The target is a cysteine-rich CPCC domain-containing protein from Deinococcus, possibly just one domain of it: MTEEEKRACRVCGLLDPPPYFPYGEDGFSWDFDICDCCGVMHGYEDITVEGARAYRQQWLAAGGVWQHPSSQPPPEQWDLQQQLSHIPTPFK

The starting binder is a nanobody, numbered sequentially along its chain rather than by an antibody scheme: QVQLQESGGGLVQAGDSLRLSCAASGRTVSDIPMGWFRQAPGKEREFVAGINRGDGNTHYADFVKGRFTISRDNVKNTVYLQMNSLKPEDTAVYYCAAYDPPGDYDEFYVDQYWGQGTQVTVSS

Computed backbone of the complex, before any changes:
Amino acid sequence: MTEEEKRACRVCGLLDPPPYFPYGEDGFSWDFDICDCCGVMHGYEDITVEGARAYRQQWLAAGGVWQHPSSQPPPEQWDLQQQLSHIPTPFK
Amino acid sequence: QVQLQESGGGLVQAGDSLRLSCAASGRTVSDIPMGWFRQAPGKEREFVAGINRGDGNTHYADFVKGRFTISRDNVKNTVYLQMNSLKPEDTAVYYCAAYDPPGDYDEFYVDQYWGQGTQVTVSS
């Protein structure tokens, strides 16, 4: 796994500032924290490809809205499609 | 294949303590991430506590607020949830979960295992 793949939310592609790895350095030591953008809990639905895709489909169908802006506001020039490009390929 | 069996649930009064146990077989509890979840009637299942493989770092839901502690005993191959200062809103079925990643880190797939659950009921 690349460093960007380790940093990326597997649902929405959010990259928090380093050294945060939502799934740990090995990709299998998740922290059960809530993604501020899509709302998924890291280590629950997003630990399987099928689960990550299903959560993403429901989140996008609801408008792809940033879920927790009070915890972390979206960047001023937030681009949903560019963020989605950060999702590791197996999870796309 | 990982098998999980919870025990230690019961009926208690507000302010009481309980310790839940999750006996595991098929894998050593220090080699896999494990956690506790709960589900109250009519509600979605929610995270309570988790413990990482290897280093044993622990994580807790915000509602826990220091009242619960997750731990493991590698000799008994068991994960515990010590629940102190129980409140009626803690009433739920508590599930133990384990996550068994493949031996090849190039794969992103992981198998997920659940116990059958143990009921905790806290009366006011």

The site is mostly loop and rich in aromatic side chains. One stretch of the target presents Asp26, Phe28, Ser29, Trp30, Asp31 and the strand residue Phe32, and another runs from Met41 through Tyr44 and Ile47 to the helical Val49. Met1, Pro90 and Phe91 bring in the two ends of the chain. The nanobody meets the first stretch with all three CDRs, reaches Ile47, Val49 and the chain ends with CDR3, and covers Phe32, Met41 and Tyr44 with framework aromatics.

Every structure and outcome here is a model's prediction, with no assay behind it. Each step is compared with the parent, the best design up to that point.

Step 1 makes Glu107→Met and Phe108→Ser in CDR3, and the variant ranks worse. The model cannot place it confidently on the target. In the parent, Glu107 only grazes the target's Phe28, whereas Phe108 lies against Met1, Arg10, Pro90 and Phe91. Replacing that ring with a small polar group is the likelier cost, though the two substitutions are not separated.

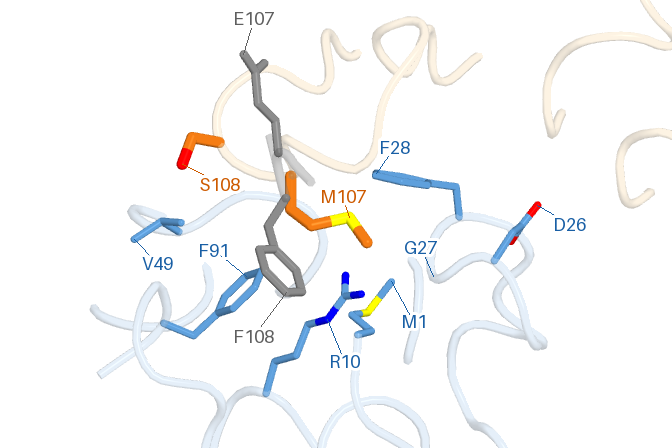
Glu107→Met and Phe108→Ser, laid onto the parent's pose near Met1, Phe28 and Phe91, with old side chains gray, new ones orange and target residues blue. These views use one predicted model apiece and draw its polar contacts as dashes; only those that persist from model to model count as bonds in the text.

Step 2 pairs Gly50→Tyr in CDR2 with Phe108→Tyr. Predicted binding is weaker, and no reliable pose emerges. Gly50 sits at the edge of contact with the target's Phe32, where a whole aromatic ring may not fit. The change at 108 adds only a hydroxyl, so crowding at 50 is the more natural suspect.

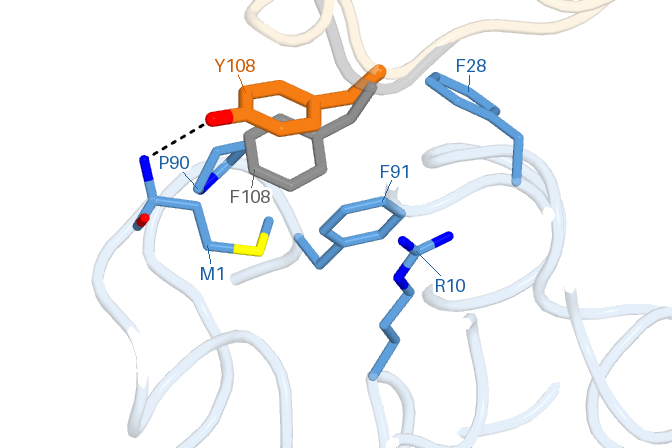
Phe108→Tyr beside the target's Met1, Arg10, Pro90 and Phe91.

In step 3, Tyr99→Asn and Gln112→Val, both in CDR3, are computed to be unfavorable. The parent's Tyr99 rests on the target's Trp30, Phe32 and Ile47, and Gln112 also touches Ile47. Asparagine is short and polar, and probably cannot cover such a hydrophobic surface, but the variant's placement is too uncertain to show this.

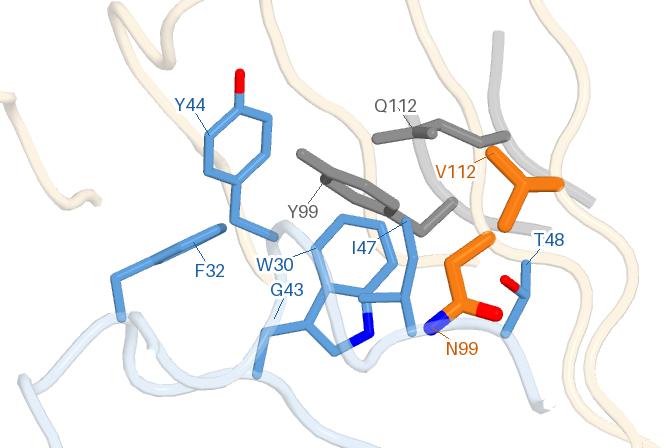
Tyr99→Asn and Gln112→Val near the target's Trp30, Phe32, Tyr44 and Ile47.

Step 4 combines Asn52→Glu and Arg53→Ser in CDR2 with Tyr99→Phe. By the model, this variant is less likely to bind, and it has no settled pose. Serine cannot keep Arg53's salt bridge to the target's Asp26, while glutamate brings negative charge to the position facing Ser29, between two target aspartates in sequence. Electrostatics could explain the result, although the hydroxyl lost at 99 may also matter.

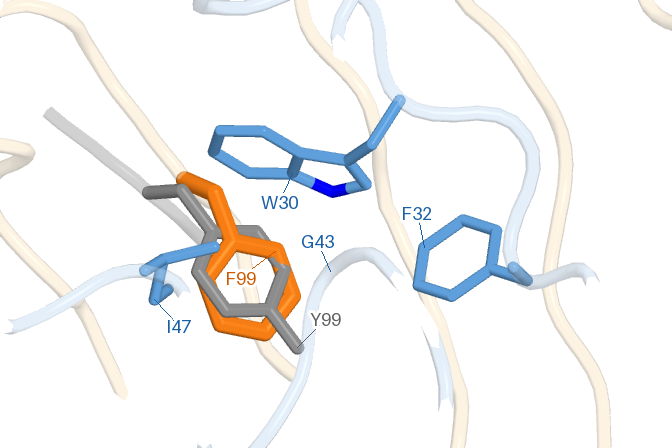
Tyr99→Phe among the target's Trp30, Phe32, Gly43 and Ile47.

Step 5 introduces Phe108→Tyr with Tyr109→Asp, and the design ranks better. Tyr108 keeps the target's Met1, Pro90 and Phe91 and exchanges Arg10 for Phe28. Where Tyr109 simply leaned on Val49, Asp109 touches both Thr48 and Val49 and hydrogen-bonds to the Val49 backbone. Aspartate is well suited to accepting a bond from an exposed amide near the start of a helix, which may be its role here. The binder's Val110 loses contact with Trp30, but both substitutions go forward as the new parent. Tyr108 is evidently tolerated, which points further toward Tyr50 as the problem in step 2.

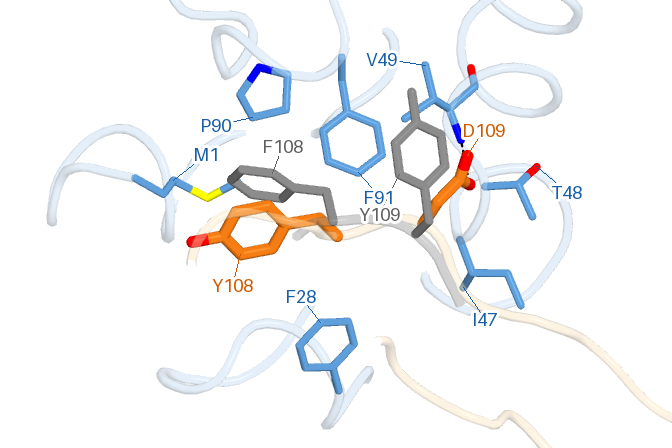
Phe108→Tyr and Tyr109→Asp against the target's Met1, Phe28, Thr48, Val49, Pro90 and Phe91.

Step 6 tries Glu107→Gln and Asp109→Glu, which together are expected to reduce affinity. Glu109 has the same charge as aspartate, yet it loses Thr48 and the backbone hydrogen bond and only brushes Val49, suggesting that side-chain length matters here. Gln107 makes no lasting contact, and Tyr108 leaves Phe28. A new hydrogen bond from the binder's Asn52 to the target's Trp30 backbone does not make up the difference.

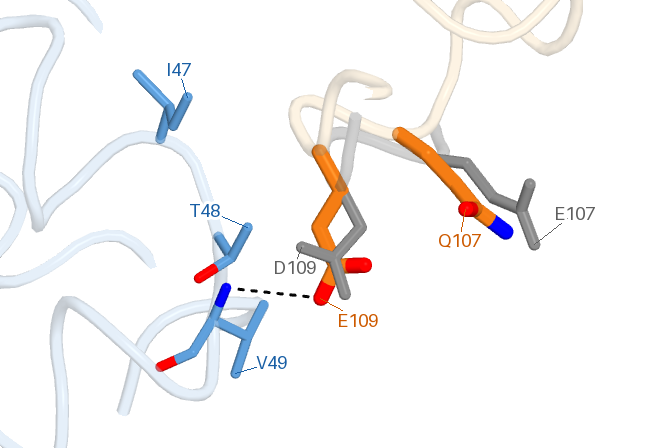
Asp109→Glu and Glu107→Gln, shown with the target's Ile47, Thr48 and Val49.

With Arg53→Tyr and Tyr108→Ile in step 7, predicted binding weakens and the model finds no convincing arrangement. Arg53 pairs with the target's Asp26 and lies against Phe28 in this parent, and tyrosine cannot supply its charge. Isoleucine is hydrophobic but lacks the flat face that Tyr108 offers to Met1, Phe28, Pro90 and Phe91. Either loss could be responsible.

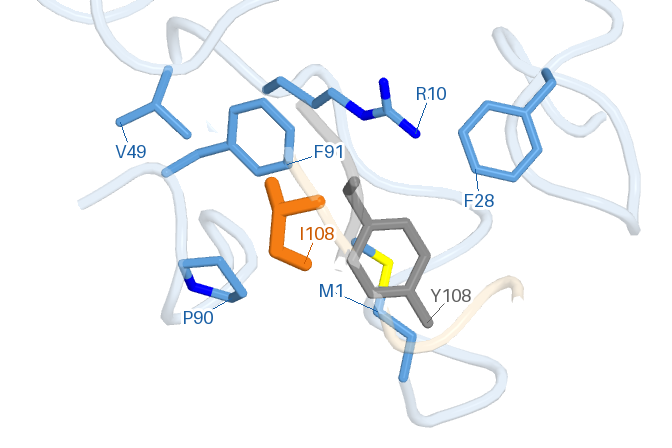
Tyr108→Ile near the target's Met1, Phe28, Pro90 and Phe91.

Step 8 makes Tyr99→Trp and Gly103→Asp in CDR3, and the pair is computed to be favorable. The contacts do not explain why: Trp99 meets the target's Trp30 and Ile47 just as tyrosine does, and position 103 stays clear of the target before and after. The larger indole may cover that surface more fully, or aspartate may restrain the loop. Both substitutions join the parent.

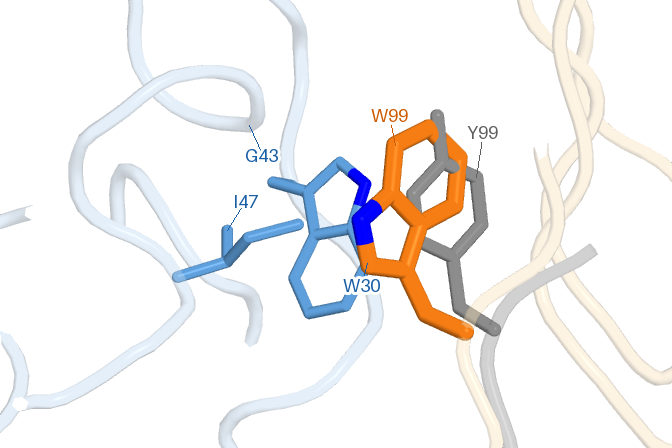
Tyr99→Trp beside the target's Trp30, Gly43 and Ile47.

Step 9, Trp99→Phe with Asp109→Tyr, ranks far worse. The variant has no dependable pose. It shrinks the ring facing the target's Trp30 and Ile47 and removes the carboxylate at the Val49 backbone. The large drop is consistent with weakening two anchors at once, though their shares are unknown.

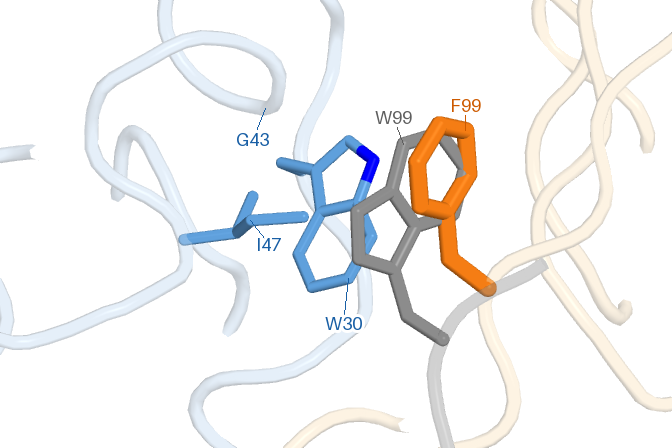
Trp99→Phe near the target's Trp30, Gly43 and Ile47.

In step 10, Asp106→Gly and Val110→Leu in CDR3 leave predicted binding about the same. Glycine gives up only a marginal contact with the target's Met1. Val110 touches Phe28 and Ile47, while the longer leucine touches Phe28 and Trp30. Trading one hydrophobic neighbor for another looks like an even exchange, and the parent is kept.

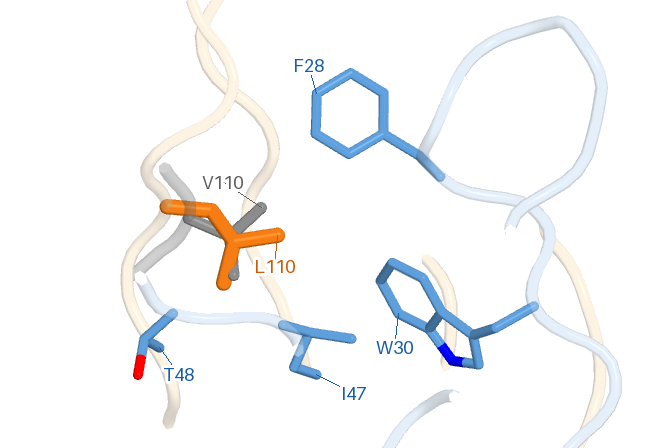
Val110→Leu among the target's Phe28, Trp30, Ile47 and Thr48.

Step 11 brings in Gly50→Ala and Asp106→Val, making binding less likely by the model. Alanine turns a glancing contact with the target's Phe32 into real packing, the binder's Val110 regains Trp30, and Val106 loses only the slight touch on Met1. These contacts do not account for the decline. Even a methyl may strain the fit at 50, or a branched residue at 106 may disturb CDR3.

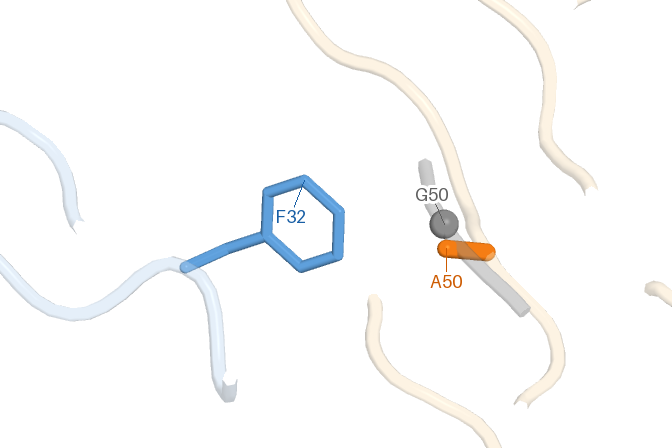
Gly50→Ala next to the target's Phe32.

Step 12 couples His59→Trp in CDR2 with Val110→Asp, and predicted binding is much weaker. The model no longer settles on a complex. His59 lies against the target's Asp31 and Phe32 and hydrogen-bonds to the Asp31 backbone, a fit that a bulkier ring may spoil. Aspartate at 110 would put a charge against Phe28 and Ile47, where shedding its water should be costly.

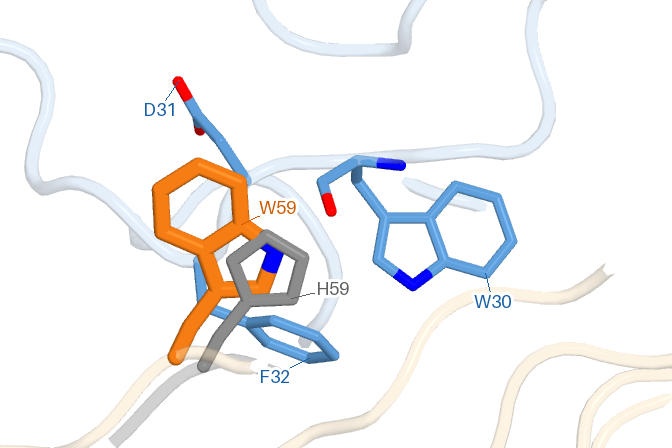
His59→Trp by the target's Trp30, Asp31 and Phe32.

In step 13, Asn52→Lys and Tyr108→Phe yield a design that ranks worse. Lys52 still touches the target's Ser29, Phe108 still meets Met1, Pro90 and Phe91, and the binder's His59 gains a hydrogen bond to the Phe32 backbone. No lost contact explains the result. Lysine forms no salt bridge, so its charge may bring a cost without a return.

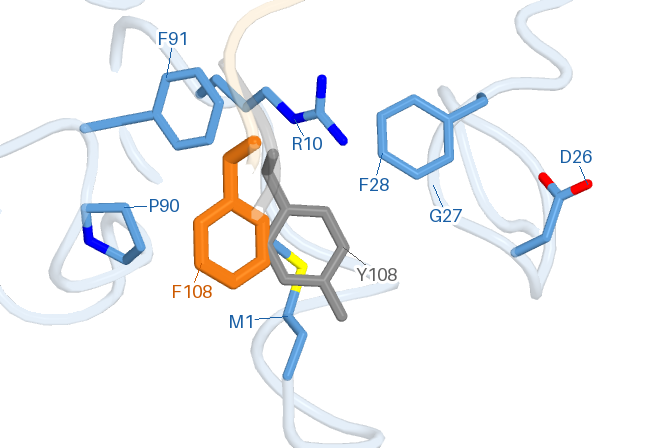
Tyr108→Phe with the target's Met1, Phe28, Pro90 and Phe91.

Step 14 repeats Tyr108→Phe, now with Pro33→Thr in CDR1, and this too is computed to be unfavorable. Thr33 keeps the target's Trp30 and adds Phe32, Val110 picks up Trp30, and position 108 keeps its partners, so the contacts again offer no explanation. The substitution shared with step 13 hints that the hydroxyl at 108 is useful, though losing proline's rigidity could also matter.

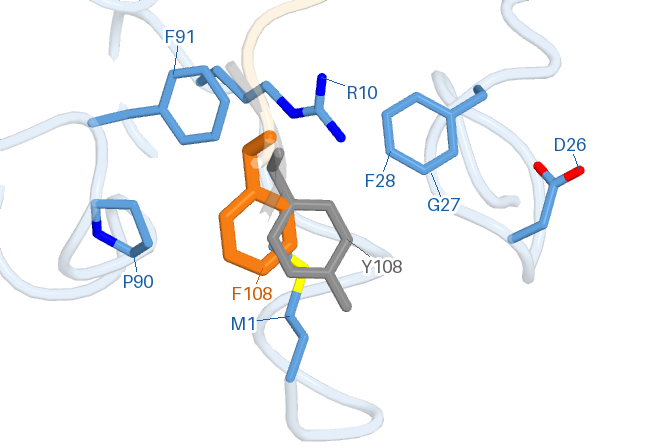
Tyr108→Phe near the target's Met1, Arg10, Pro90 and Phe91.

Step 15 makes one substitution in each CDR, Asp31→Ser, Asn52→Gln and Gln112→Leu, and the set is expected to enhance affinity. Gln52 keeps the target's Ser29 and reaches the Trp30 backbone with a hydrogen bond. Leu112 settles against Tyr44 and Ile47, a hydrophobic surface that Gln112 does not steadily engage in the parent. The binder's residue 31 stays off the target, although removing its charge may help opposite an acidic protein. Elsewhere, Trp99 gains a hydrogen bond to the Gly43 backbone, Asp109 touches Thr48 and Val110 touches Trp30. The credit cannot be divided, and all three are carried forward.

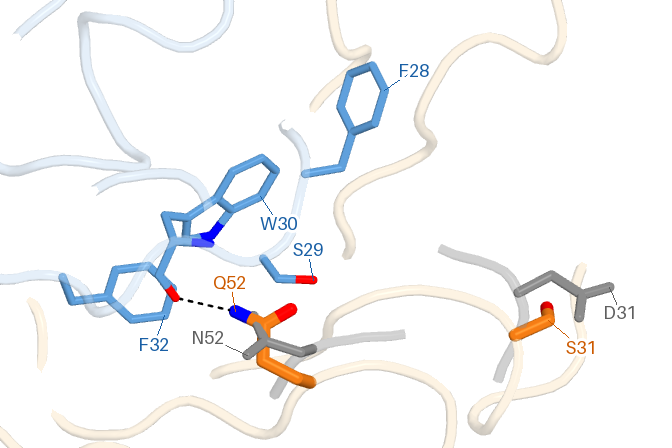
Asn52→Gln and Asp31→Ser, shown with the target's Phe28, Ser29, Trp30 and Phe32.

Step 16 applies Trp99→Tyr and Leu112→Asp, and the variant is far less likely to bind, by the model. Tyr99 retains the target's Trp30 and Ile47 but loses Phe32 and the Gly43 hydrogen bond, which tryptophan can donate from its ring nitrogen. Asp112 abandons Tyr44 and Ile47 and only skims Thr48. Nearby, Asp109 shifts from Thr48 toward Val49, and Val110 loses both Trp30 and a backbone-to-backbone hydrogen bond with Ile47. This whole stretch of CDR3 appears to loosen.

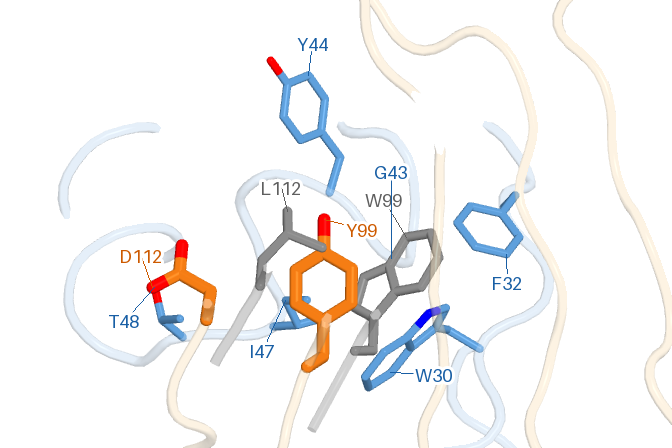
Trp99→Tyr and Leu112→Asp around the target's Trp30, Phe32, Gly43, Tyr44 and Ile47.

For step 17, Tyr108→Thr with Leu112→Ile, the computed effect is strongly unfavorable. Thr108 keeps the target's Pro90 and Phe91 but swaps Met1 for Val49. Ile112 holds Ile47 and loses Tyr44, suggesting that leucine's shape matters as well as its hydrophobicity. Asp109 again leaves Thr48, and Val110 loses Trp30 and its backbone bond to Ile47. The binder's Tyr105 gains contact with Asp26 and Phe28, including a hydrogen bond to the Asp26 backbone, but this does not compensate.

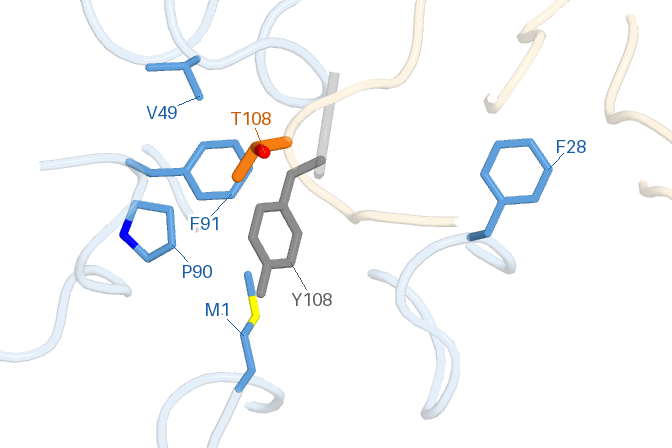
Tyr108→Thr among the target's Met1, Val49, Pro90 and Phe91.

Step 18 makes Glu107→Ser and Tyr108→Asn, and it ranks far worse. Ser107 grazes the target's Phe28 much as glutamate does. Asn108 keeps Phe91 but loses Met1 and Pro90, and the neighboring Asp109 comes off Thr48. With little visible change at 107, the missing ring at 108 is the probable cause.

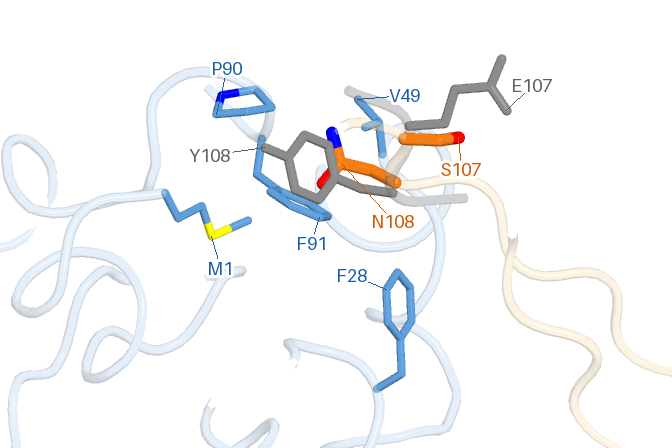
Tyr108→Asn and Glu107→Ser near the target's Met1, Phe28, Pro90 and Phe91.

Step 19 changes three CDR3 residues, Pro101→Lys, Asp109→Phe and Val110→Ile, and predicted binding is weaker. Lys101 keeps the target's Phe28 and hydrogen-bonds to the Asp26 backbone, while the binder's Pro33 and Arg53 also gain contact with Phe28. Phe109, however, has no stable partner, forfeiting Thr48 and the Val49 hydrogen bond. Ile110 keeps Phe28 and Ile47 but loses Trp30 and the backbone pairing with Ile47. Gln52, Pro102 and Leu112 also let go of Ser29, Phe28 and Ile47, respectively. The gains around Asp26 and Phe28 seem not to repay the losses along Ile47 to Val49.

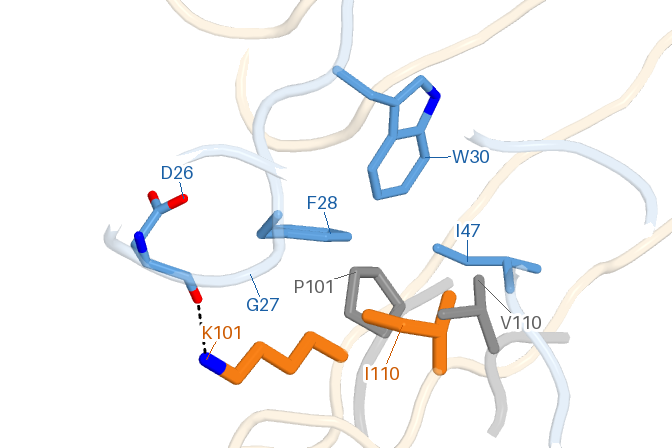
Val110→Ile and Pro101→Lys beside the target's Asp26, Phe28, Trp30 and Ile47.

The best design overall comes from step 15 and carries Asp31→Ser, Asn52→Gln, Tyr99→Trp, Gly103→Asp, Phe108→Tyr, Tyr109→Asp and Gln112→Leu. It ranks far better than the start, with a moderately confident predicted interface. Its sequence is: QVQLQESGGGLVQAGDSLRLSCAASGRTVSSIPMGWFRQAPGKEREFVAGIQRGDGNTHYADFVKGRFTISRDNVKNTVYLQMNSLKPEDTAVYYCAAWDPPDDYDEYDVDLYWGQGTQVTVSS

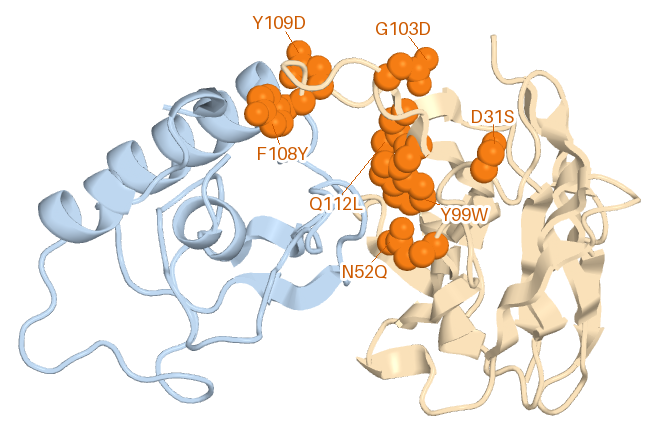
The final complex, with the target pale blue, the binder pale orange and the side chains that differ from the start as orange spheres.

For this target, the predictions favor hydrophobic coverage by CDR3, held in place by hydrogen bonds to exposed backbone. Every step changes several residues, so each preference is an inference. Binder position 99 does best as tryptophan, spanning the target's Trp30, Phe32 and Ile47 and bonding to Gly43. Position 108 wants an aromatic ring, preferably tyrosine, against Met1, Pro90 and Phe91. Position 109 suits a short aspartate at the Val49 backbone. Position 110 needs a hydrophobic residue beside Phe28 and Trp30, with valine and leucine faring similarly, and 112 suits leucine against Tyr44 and Ile47.

Around that core, the favored design has Gln52 at the target's Trp30 backbone, Arg53 paired with Asp26, His59 against Asp31 and Phe32, glycine at 50 and proline at 33 and 101. The framework's Phe37, Phe47 and Trp114 also line the interface, but are never varied. The model's results argue against smaller side chains at 99 or 108, longer or aromatic ones at 109, negative charge at 110 or 112, added bulk at 50 or 59, and removal of the positive charge at 53. New contacts elsewhere do not appear to make up for loosening CDR3's hold on the target from Tyr44 to Val49.